Redesigning an antibody against a helix-hairpin-helix protein

The antibody Fv studied here covers a highly charged patch of short helices and glycine-containing loops on a helix-hairpin-helix domain-containing protein from a Gammaproteobacteria bacterium. All structures and binding effects come from assessing computer models of the interface, and none is measured.

Target sequence: MNLKNLFFAIALSIASAASWAGPVNINKADAVTLAAEIKGVGDKRAQAIVQYREEHGDFKSVDELANIKGIGEKIVDKNRENLIVSEEKK

Starting design: VH: QVQLVQSGGEVKKPGASVKVSCKASGYTFTNDKISWVRQAPGQGLEWMGWIYTKKGYTKYAQKVQGRVSMTIDTHTSTANMELRSLRSDDTAVYYCAKEEDEGDEDDDDEGELVWGQGTTVTVSS VL: DVVMTQSPLSLPVTLGQPASISCRSSQSFNPIYTDIYLSWFQQRPGQSPRRLIYKVSKLDSGVPDRFSGSGSGTDFTLKISRVEAEDVGVYYCMQETRLPSTFGGGTKVEIK

Backbone model:
Amino acid sequence: MNLKNLFFAIALSIASAASWAGPVNINKADAVTLAAEIKGVGDKRAQAIVQYREEHGDFKSVDELANIKGIGEKIVDKNRENLIVSEEKK
Amino acid sequence: QVQLVQSGGEVKKPGASVKVSCKASGYTFTNDKISWVRQAPGQGLEWMGWIYTKKGYTKYAQKVQGRVSMTIDTHTSTANMELRSLRSDDTAVYYCAKEEDEGDEDDDDEGELVWGQGTTVTVSS
Amino acid sequence: DVVMTQSPLSLPVTLGQPASISCRSSQSFNPIYTDIYLSWFQQRPGQSPRRLIYKVSKLDSGVPDRFSGSGSGTDFTLKISRVEAEDVGVYYCMQETRLPSTFGGGTKVEIK
């Protein structure tokens, strides 16, 4: 394996890890990711998030999570810095 | 023991506004959800909406959307519901109810639900 | 909106006998992976409502164990194993699984 191919493979792995780092998009993340990344949200509440957005369309704000029974302002506020509804543009 | 004490009954004319207060005694609203429910004479219960006390996030029933405002005063531990442009079919007993906002993962147990005593609002010409 | 239909509208009962109240929803509440937020309330004459049951079958704090709830899909039931004089009042089911929260029309329980 030549040095160029090794460097590209390492850079690709780092880029893949970096592309998954950062806030959780509540309109795109699957239930497994939501349960893992949102404090106070386990498997049942994560499924409720997915079901809610499938029935009502994308969340327009993180605060709309509180429309789901079992998720209130306390959970939303605890996770606010880790949650987004759309990817930020640079 | 938490008690919710609501403001006194009111008689209003159509087109006026009413503000019903709901004060917690022995408790400070911190992480709570306050629901408002009304009951017209001889009728069943009707959900009007709720407000969370931490940041004031609200949800209103479609029937009253645009005419209702729910607010929290944390210094006095008081929830307020204002209903504007009153109609005769807004005549009802208005209840507030309080539950704790749960922050735990998938907890099966819900906290206590406490009701106010009700406030009679009569809308007549 | 989810419509909750209760039956019977009026339920005369004999002290010490069982009673059963039915609540049917216009939409199914049987998602495999989420809770069903179906509650039962009691309103005694001249009083505020009191929650008896939450999440279909869970007994609220301070509620006697003669009350029980069951059901799935569209059909839910509140049972009183042995009716006592204090059980007189109107009983309501309520769903909060889908917004807006909606109540059933009520079932009036009276002692014969």
């Amino acid at each position: 394996m030549n040095l160029k191919n090794l460097f590209f493979a390492i850079a690709l792995s780092i880029a893949s890890a970096a592309s998954w780092a950062g806030p959780v998009n509540i309109n795109k993340a699957d239930a497994v990711t939501l349960a893992a990344e949102i404090k106070g949200v386990g498997d049942k509440r994560a499924q409720a998030i997915v079901q809610y957005r499938e029935e009502h369309g994308d969340f327009k704000s993180v605060d709309e999570l509180a429309n789901i029974k079992g998720i209130g302002e306390k959970i939303v506020d605890k996770n606010r810095e880790n949650l987004i509804v759309s990817e930020e543009k640079k | 023991q938490v008690q919710l004490v609501q403001s006194g009954g009111e008689v209003k004319k159509p087109g006026a506004s009413v503000k019903v207060s709901c004060k917690a005694s022995g408790y400070t609203f911190t992480n709570d959800k306050i629901s408002w429910v009304r009951q017209a004479p001889g009728q069943g219960l009707e959900w009007m909406g709720w407000i969370y006390t931490k940041k004031g996030y609200t949800k209103y029933a479609q029937k009253v959307q645009g005419r209702v405002s729910m607010t929290i005063d944390t210094h006095t531990s008081t929830a307020n519901m204002e209903l504007r442009s009153l109609r005769s079919d807004d005549t009802a007993v208005y209840y507030c109810a309080k539950e704790e906002d749960e922050g735990d993962e998938d907890d099966d147990d819900e906290g206590e639900l406490v009701w106010g005593q009700g406030t009679t609002v009569t809308v007549s010409s | 909106d989810v419509v909750m239909t209760q039956s019977p509208l009026s339920l005369p009962v004999t002290l010490g006998q069982p009673a059963s109240i039915s609540c049917r929803s216009s939409q199914s509440f049987n998602p495999i992976y989420t809770d069903i937020y179906l509650s039962w309330f009691q309103q005694r004459p001249g009083q505020s409502p009191r929650r008896l049951i939450y999440k279909v079958s869970k007994l609220d704090s301070g509620v006697p164990d003669r009350f029980s709830g069951s059901g799935s899909g569209t059909d839910f039931t509140l049972k009183i194993s042995r009716v006592e004089a204090e059980d007189v009042g109107v009983y309501y089911c309520m769903q909060e699984t889908r917004l807006p929260s909606t109540f059933g029309g009520g079932t009036k329980v009276e002692i014969k």

Binder residues are marked HC (heavy chain) or LC (light chain), and unmarked residues belong to the target. Numbering runs sequentially along each chain. Each variant is built on and compared with the working design, the best so far.

1. Problem: HC D101, in CDR-H3, lies against G72 and K74 and hydrogen-bonds to the backbone of E73 and K74. LC Y37 rests on K69. What does HC D101E/LC Y37R do? Solution: It is expected to hurt badly, and no reliable bound structure emerges. The longer acid may overshoot its backbone partners, or the arginine may repel K69.

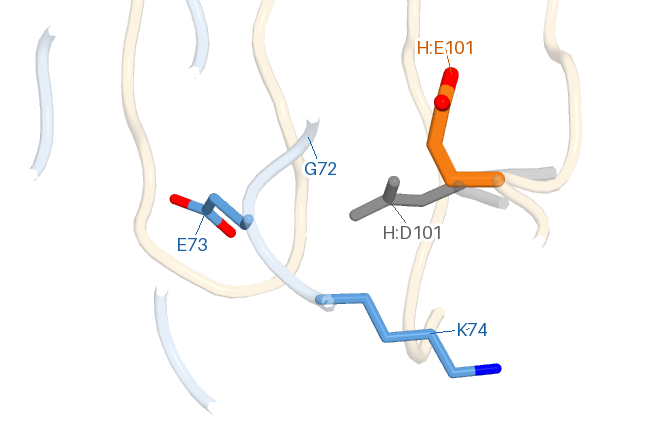
HC D101E, overlaid on the earlier pose near G72, E73 and K74, with the old side chain gray, the new one orange and target residues blue. Dashes in these pictures mark polar contacts in a single prediction; the text follows the consensus of the predictions, so the two can differ.

2. Problem: HC K55, in CDR-H2, contacts E73 and forms a salt bridge with D77, while HC E102 only grazes K74 and I75. How does HC K55R/E102D fare? Solution: It scores above the starting design and becomes the working design. The arginine keeps the salt bridge and also lies against R80, despite their like charges. The shorter aspartate hydrogen-bonds to the G70 backbone. Either contact could explain the gain.

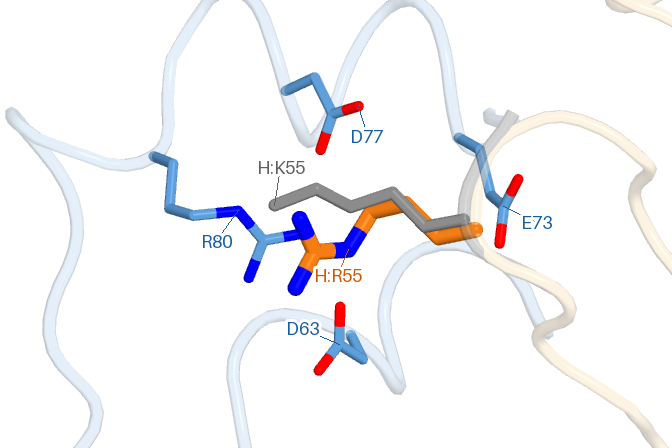
HC K55R with D63, E73, D77 and R80.

3. Problem: HC D102 bonds to G70, and LC T34 sits against Q47 and A48. What follows from removing both side chains with HC D102G/LC T34G? Solution: The pair is predicted to be harmless but no improvement, so it is not kept. Both glycines make only glancing contact. However, HC D104 gains a salt bridge with K74 and LC Y33 reaches A48 and Q51, which may compensate.

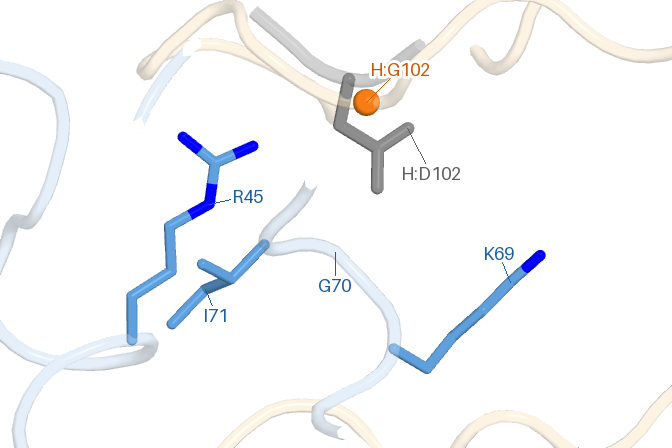
HC D102G with R45, K69, G70 and I71.

4. Problem: The ring of HC Y52, in CDR-H2, covers A66, G72 and E73. What is the effect of HC Y52S? Solution: The predicted effect is strongly negative. Serine hydrogen-bonds to E73 but leaves A66 and G72, and the backbone bonds from HC G56 and HC Y57 to E73 disappear. The ring probably both fills this space and positions its loop.

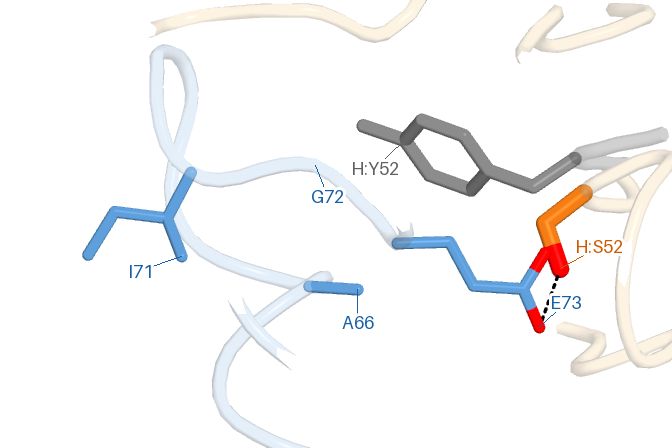
HC Y52S with A66, I71, G72 and E73.

5. Problem: HC K33 sits near the similarly charged K69, HC E99 forms a salt bridge with K69, HC D102 bonds to G70, and LC R98 pairs with E55. What about HC K33E/E99Q/D102N/LC R98K? Solution: This variant scores far below the working design, and its placement on the target is uncertain. Losing the HC E99 salt bridge is a plausible cause, though the four changes cannot be separated.

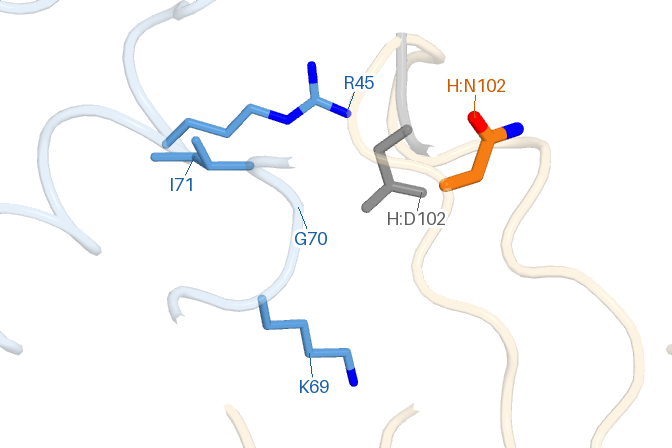
HC D102N with R45, K69, G70 and I71.

6. Problem: HC Y52 spans A66, G72 and E73, and LC R98, in CDR-L3, pairs with E55. How does HC Y52L/LC R98K compare? Solution: It is expected to be a weaker binder. Lysine preserves the salt bridge, but leucine touches only E73, and HC G56 loses its bond to that residue. A branched side chain seems a poor substitute for a flat ring, although the lysine may contribute.

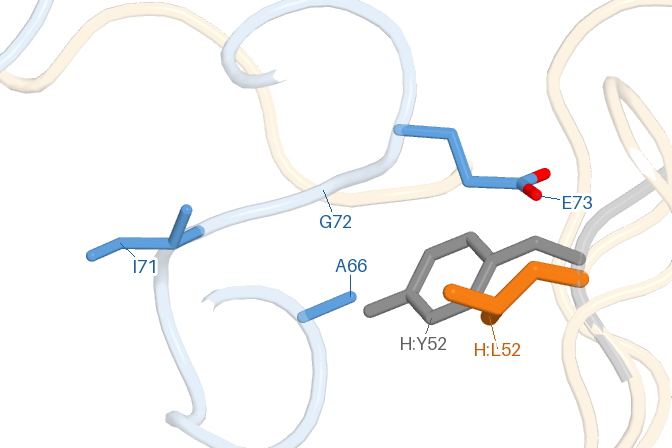
HC Y52L with A66, I71, G72 and E73.

7. Problem: HC E105, in CDR-H3, makes a backbone bond with G40 and hydrogen-bonds to the backbone of G42, K44 and R45. What does HC E105D do? Solution: The predicted effect is neutral, and the working design stands. Aspartate keeps the G40 and G42 bonds and trades the other two for a salt bridge with R45, apparently an even exchange.

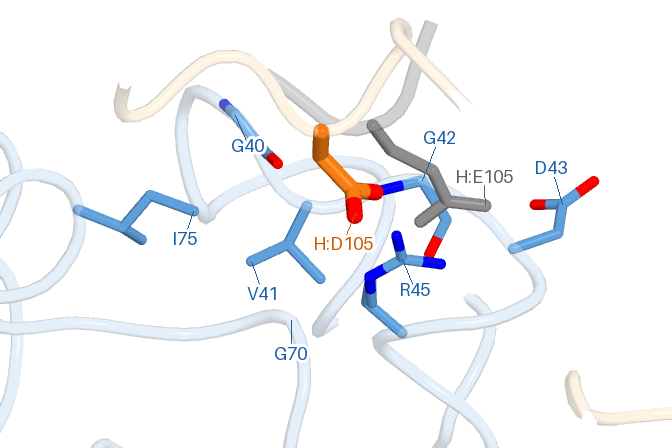
HC E105D with G40, V41, G42, D43 and R45.

8. Problem: HC R55 pairs with D77, the HC G56 backbone bonds to E73, LC Y33 touches Q47, and LC L99 touches N67. What comes of HC R55S/G56L/LC Y33W/L99G? Solution: The set is predicted to be very harmful. Tryptophan still meets Q47, but serine contacts only E73, and the new leucine and glycine find no lasting partner. The loosened hold on E73, D77 and N67 probably accounts for the drop.

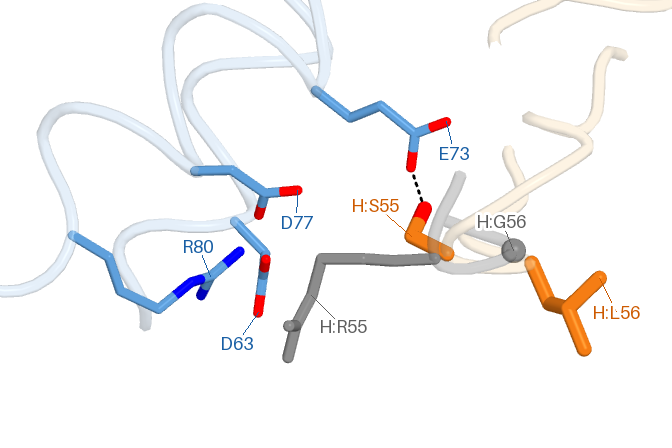
HC R55S/G56L with D63, E73, D77 and R80.

9. Problem: HC Y57 contacts D63, A66, N67 and E73, and LC Y33 contacts Q47. HC N31 and LC N30 have no stable partner. How does HC N31D/Y57L/LC N30D/Y33F fare? Solution: It scores level with the working design and is set aside. HC D31 gains a salt bridge with K74, perhaps offsetting the loss of A66 and N67 by HC L57, which keeps its backbone bond to E73. LC F33 still touches Q47, and LC D30 stays unengaged.

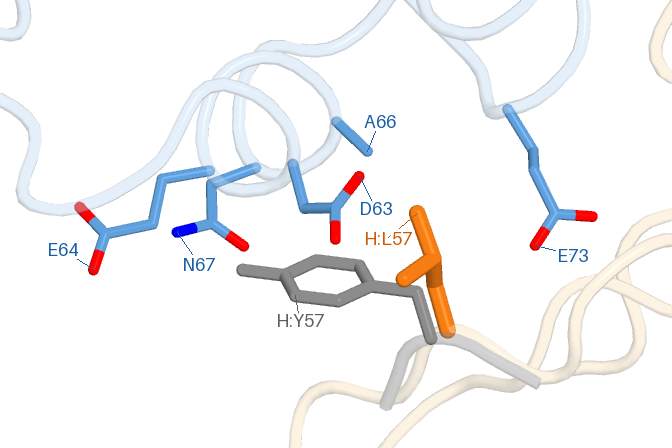
HC Y57L with D63, E64, A66, N67 and E73.

10. Problem: HC R55 pairs with D77, HC Y57 hydrogen-bonds to N67, and HC D102 and HC G103 bond to G70 and R45, respectively. What does HC R55Y/Y57H/D102E/G103N do? Solution: It is expected to be a much weaker binder. Histidine retains the N67 bond, glutamate pairs with K69, and asparagine touches K74. But tyrosine offers D77 only an uncharged hydrogen bond, and HC K54 and HC G56 lose contacts around E73. Those losses likely outweigh the gains.

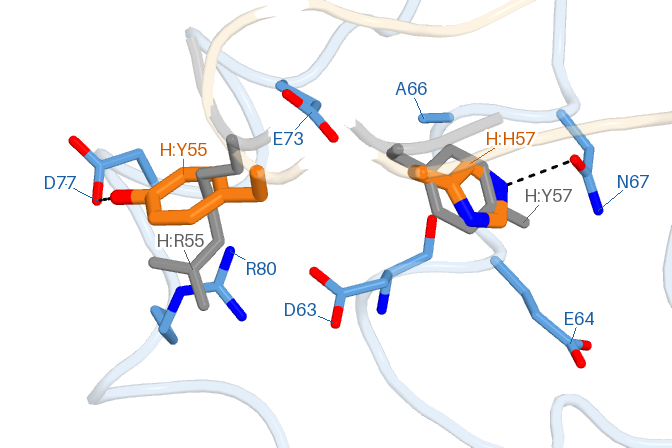
HC Y57H/R55Y with D63, A66, N67, E73, D77 and R80.

11. Problem: HC D101 bonds to the backbone of E73 and K74, and LC Y37 lies against K69. What happens with HC D101N/LC Y37E? Solution: The predicted effect is sharply negative, with no trustworthy pose. Backbone NH groups at the start of a helix generally favor a charged acceptor, so asparagine may be inadequate. Loss of the light-chain ring could also be responsible.

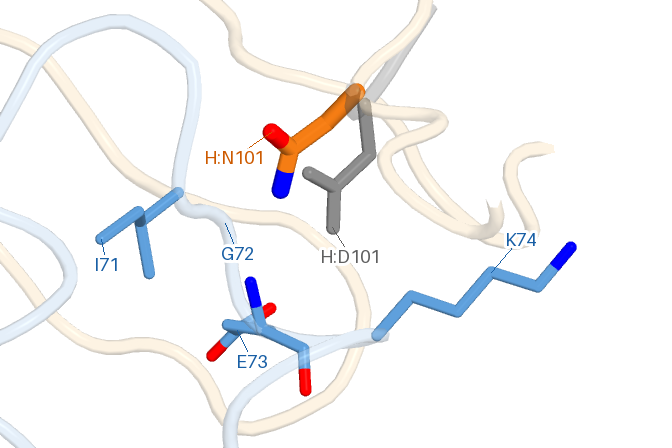
HC D101N with I71, G72, E73 and K74.

12. Problem: HC Y52 covers A66, G72 and E73, while LC R98 forms a salt bridge with E55. How does HC Y52Q/LC R98T compare? Solution: It scores far below the working design. Glutamine reaches only E73, threonine merely brushes E55 and H56, and HC Y57 and HC D101 lose bonds to E73 and K74, respectively. The missing ring and the missing charge may both matter.

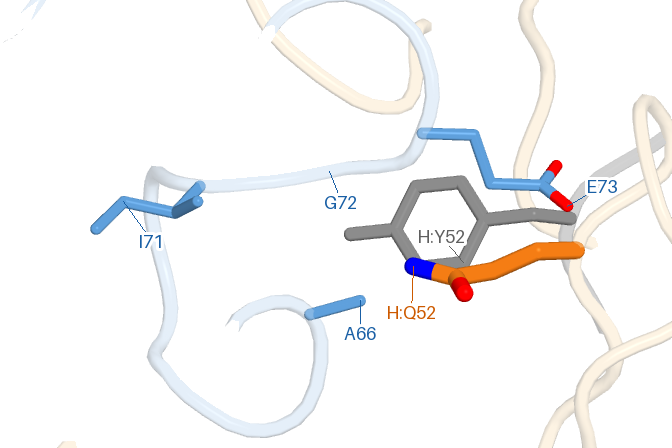
HC Y52Q with A66, I71, G72 and E73.

13. Problem: In CDR-L3, LC E96 forms a salt bridge with K69 and LC L99 rests on N67. What does LC E96F/L99I do? Solution: It is expected to hurt greatly, and the model cannot settle on a binding position. Phenylalanine deprives K69 of an acidic partner and adds bulk, which seems likelier to matter than the conservative isoleucine change.

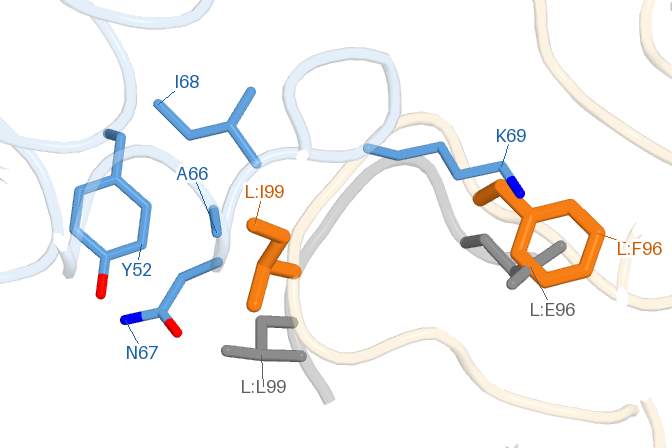
LC L99I/E96F, overlaid on the earlier pose near the target's Y52, A66, N67, I68 and K69.

14. Problem: HC W50 lies against A66 and N67, and HC D101 bonds to the backbone of E73 and K74. What about HC W50L/D101K? Solution: The pair is predicted to be severely harmful, yielding no dependable complex. Lysine cannot accept those hydrogen bonds and would bring positive charge near K74, while leucine may leave a gap beside N67.

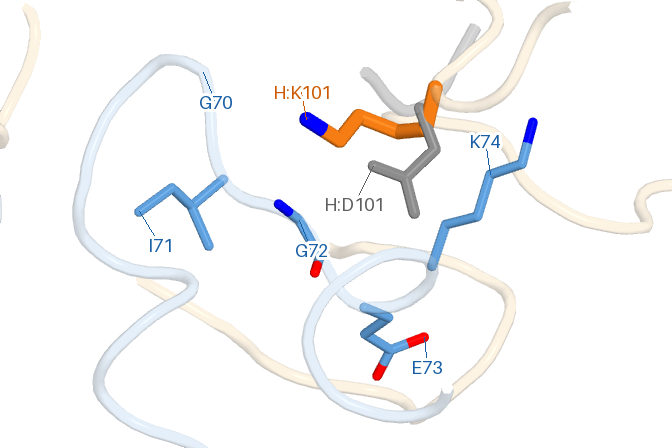
HC D101K, overlaid on the earlier pose near G70, I71, G72, E73 and K74.

15. Problem: HC Y52 contacts A66, G72 and E73, and the HC G56 backbone bonds to E73. How does HC Y52V/G56N fare? Solution: A much weaker binder is expected, and its pose is unresolved. Valine is probably too short to replace the ring, and a side chain in place of glycine may disturb the loop's turn.

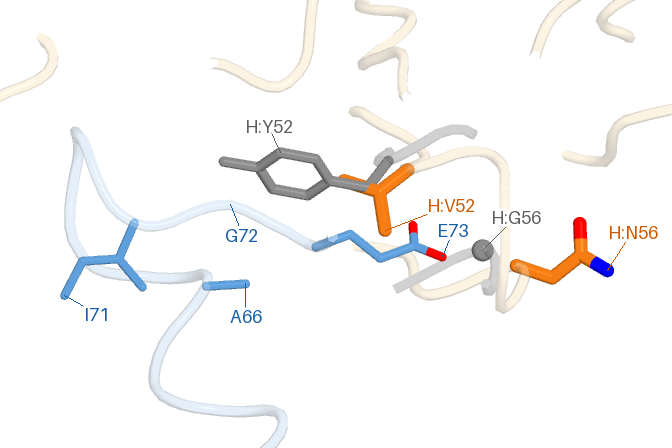
HC Y52V/G56N with A66, I71, G72 and E73.

16. Problem: HC Y52 presents its ring to A66, G72 and E73. What is the effect of HC Y52F? Solution: It is expected to help, and it joins the working design. Phenylalanine keeps the same contacts, so these do not explain the gain. The ring appears to be what matters, and the hydroxyl may have been costly to bury.

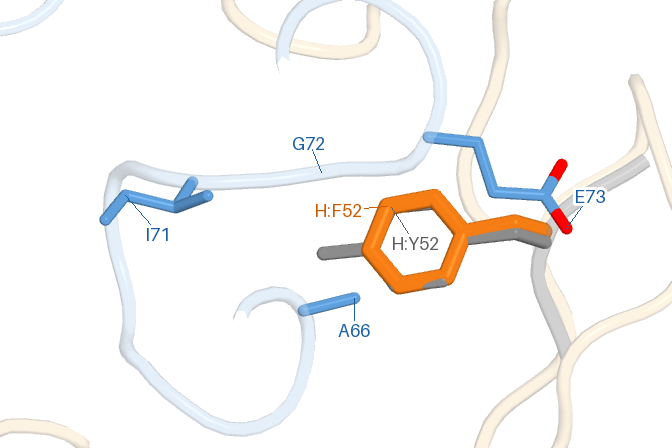
HC Y52F with A66, I71, G72 and E73.

17. Problem: HC T30, HC T58 and HC L113 make no persistent target contact, and the HC G103 backbone now bonds to K78. What does HC T30N/T58Q/G103V/L113E do? Solution: The predicted effect is positive, and all four changes are kept. The valine backbone bonds to R45, while the other three positions remain unengaged. HC K54 adds contact with K74, and HC D101 moves against the like-charged E73. A subtle loop adjustment may be responsible, but no single change can be credited.

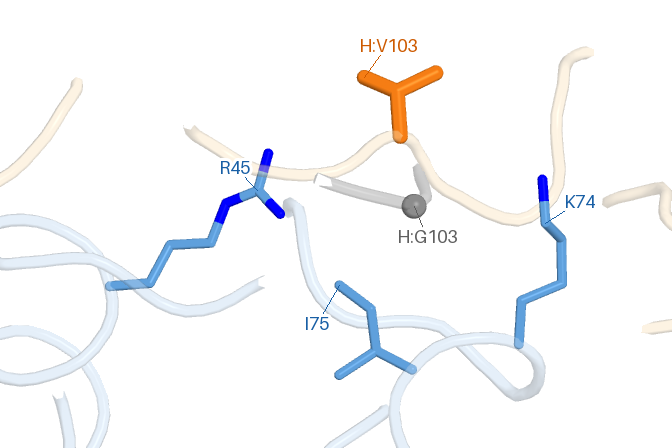
HC G103V with R45, K74 and I75.

The best design overall is variant 17, which carries HC T30N/Y52F/K55R/T58Q/E102D/G103V/L113E. It scores far above the starting design, and its interface is modelled with confidence.

Final design: VH: QVQLVQSGGEVKKPGASVKVSCKASGYTFNNDKISWVRQAPGQGLEWMGWIFTKRGYQKYAQKVQGRVSMTIDTHTSTANMELRSLRSDDTAVYYCAKEEDDVDEDDDDEGEEVWGQGTTVTVSS VL: DVVMTQSPLSLPVTLGQPASISCRSSQSFNPIYTDIYLSWFQQRPGQSPRRLIYKVSKLDSGVPDRFSGSGSGTDFTLKISRVEAEDVGVYYCMQETRLPSTFGGGTKVEIK

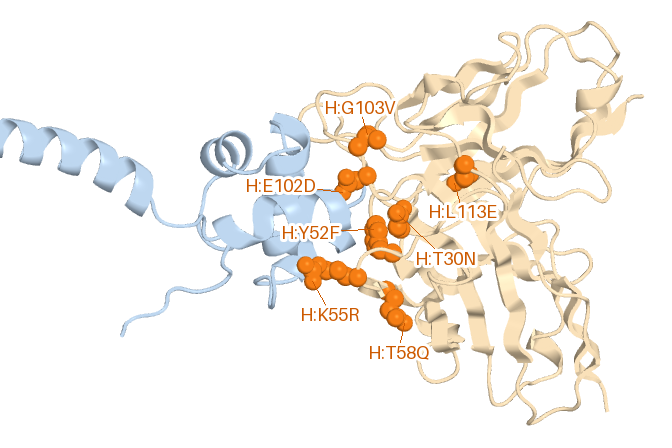
The final complex, with the target pale blue, the binder pale orange and side chains that differ from the start as orange spheres.

The predictions favor an aromatic ring at HC 52 over A66, G72 and E73, with phenylalanine the best of those tried. Nearby, they favor positive side chains at HC 54 and HC 55 facing D77, and glycine at HC 56 in the loop that holds E73. HC W50 and LC L99 cover N67, and LC R98 pairs with E55.

Elsewhere, the models favor acids: aspartate at HC 101 for the E73 and K74 backbone, HC E99 and LC E96 for K69, and either acid at HC 105 for the stretch from G40 to R45. HC 57, HC 102, LC 33 and LC 34 appear more tolerant.

The predictions argue against non-aromatic residues at HC 52, against replacing HC D101 or LC Y37, and against removing the charged partners of K69 and D77. Apart from HC 52, these warnings rest entirely on combined changes, so each position's share remains uncertain.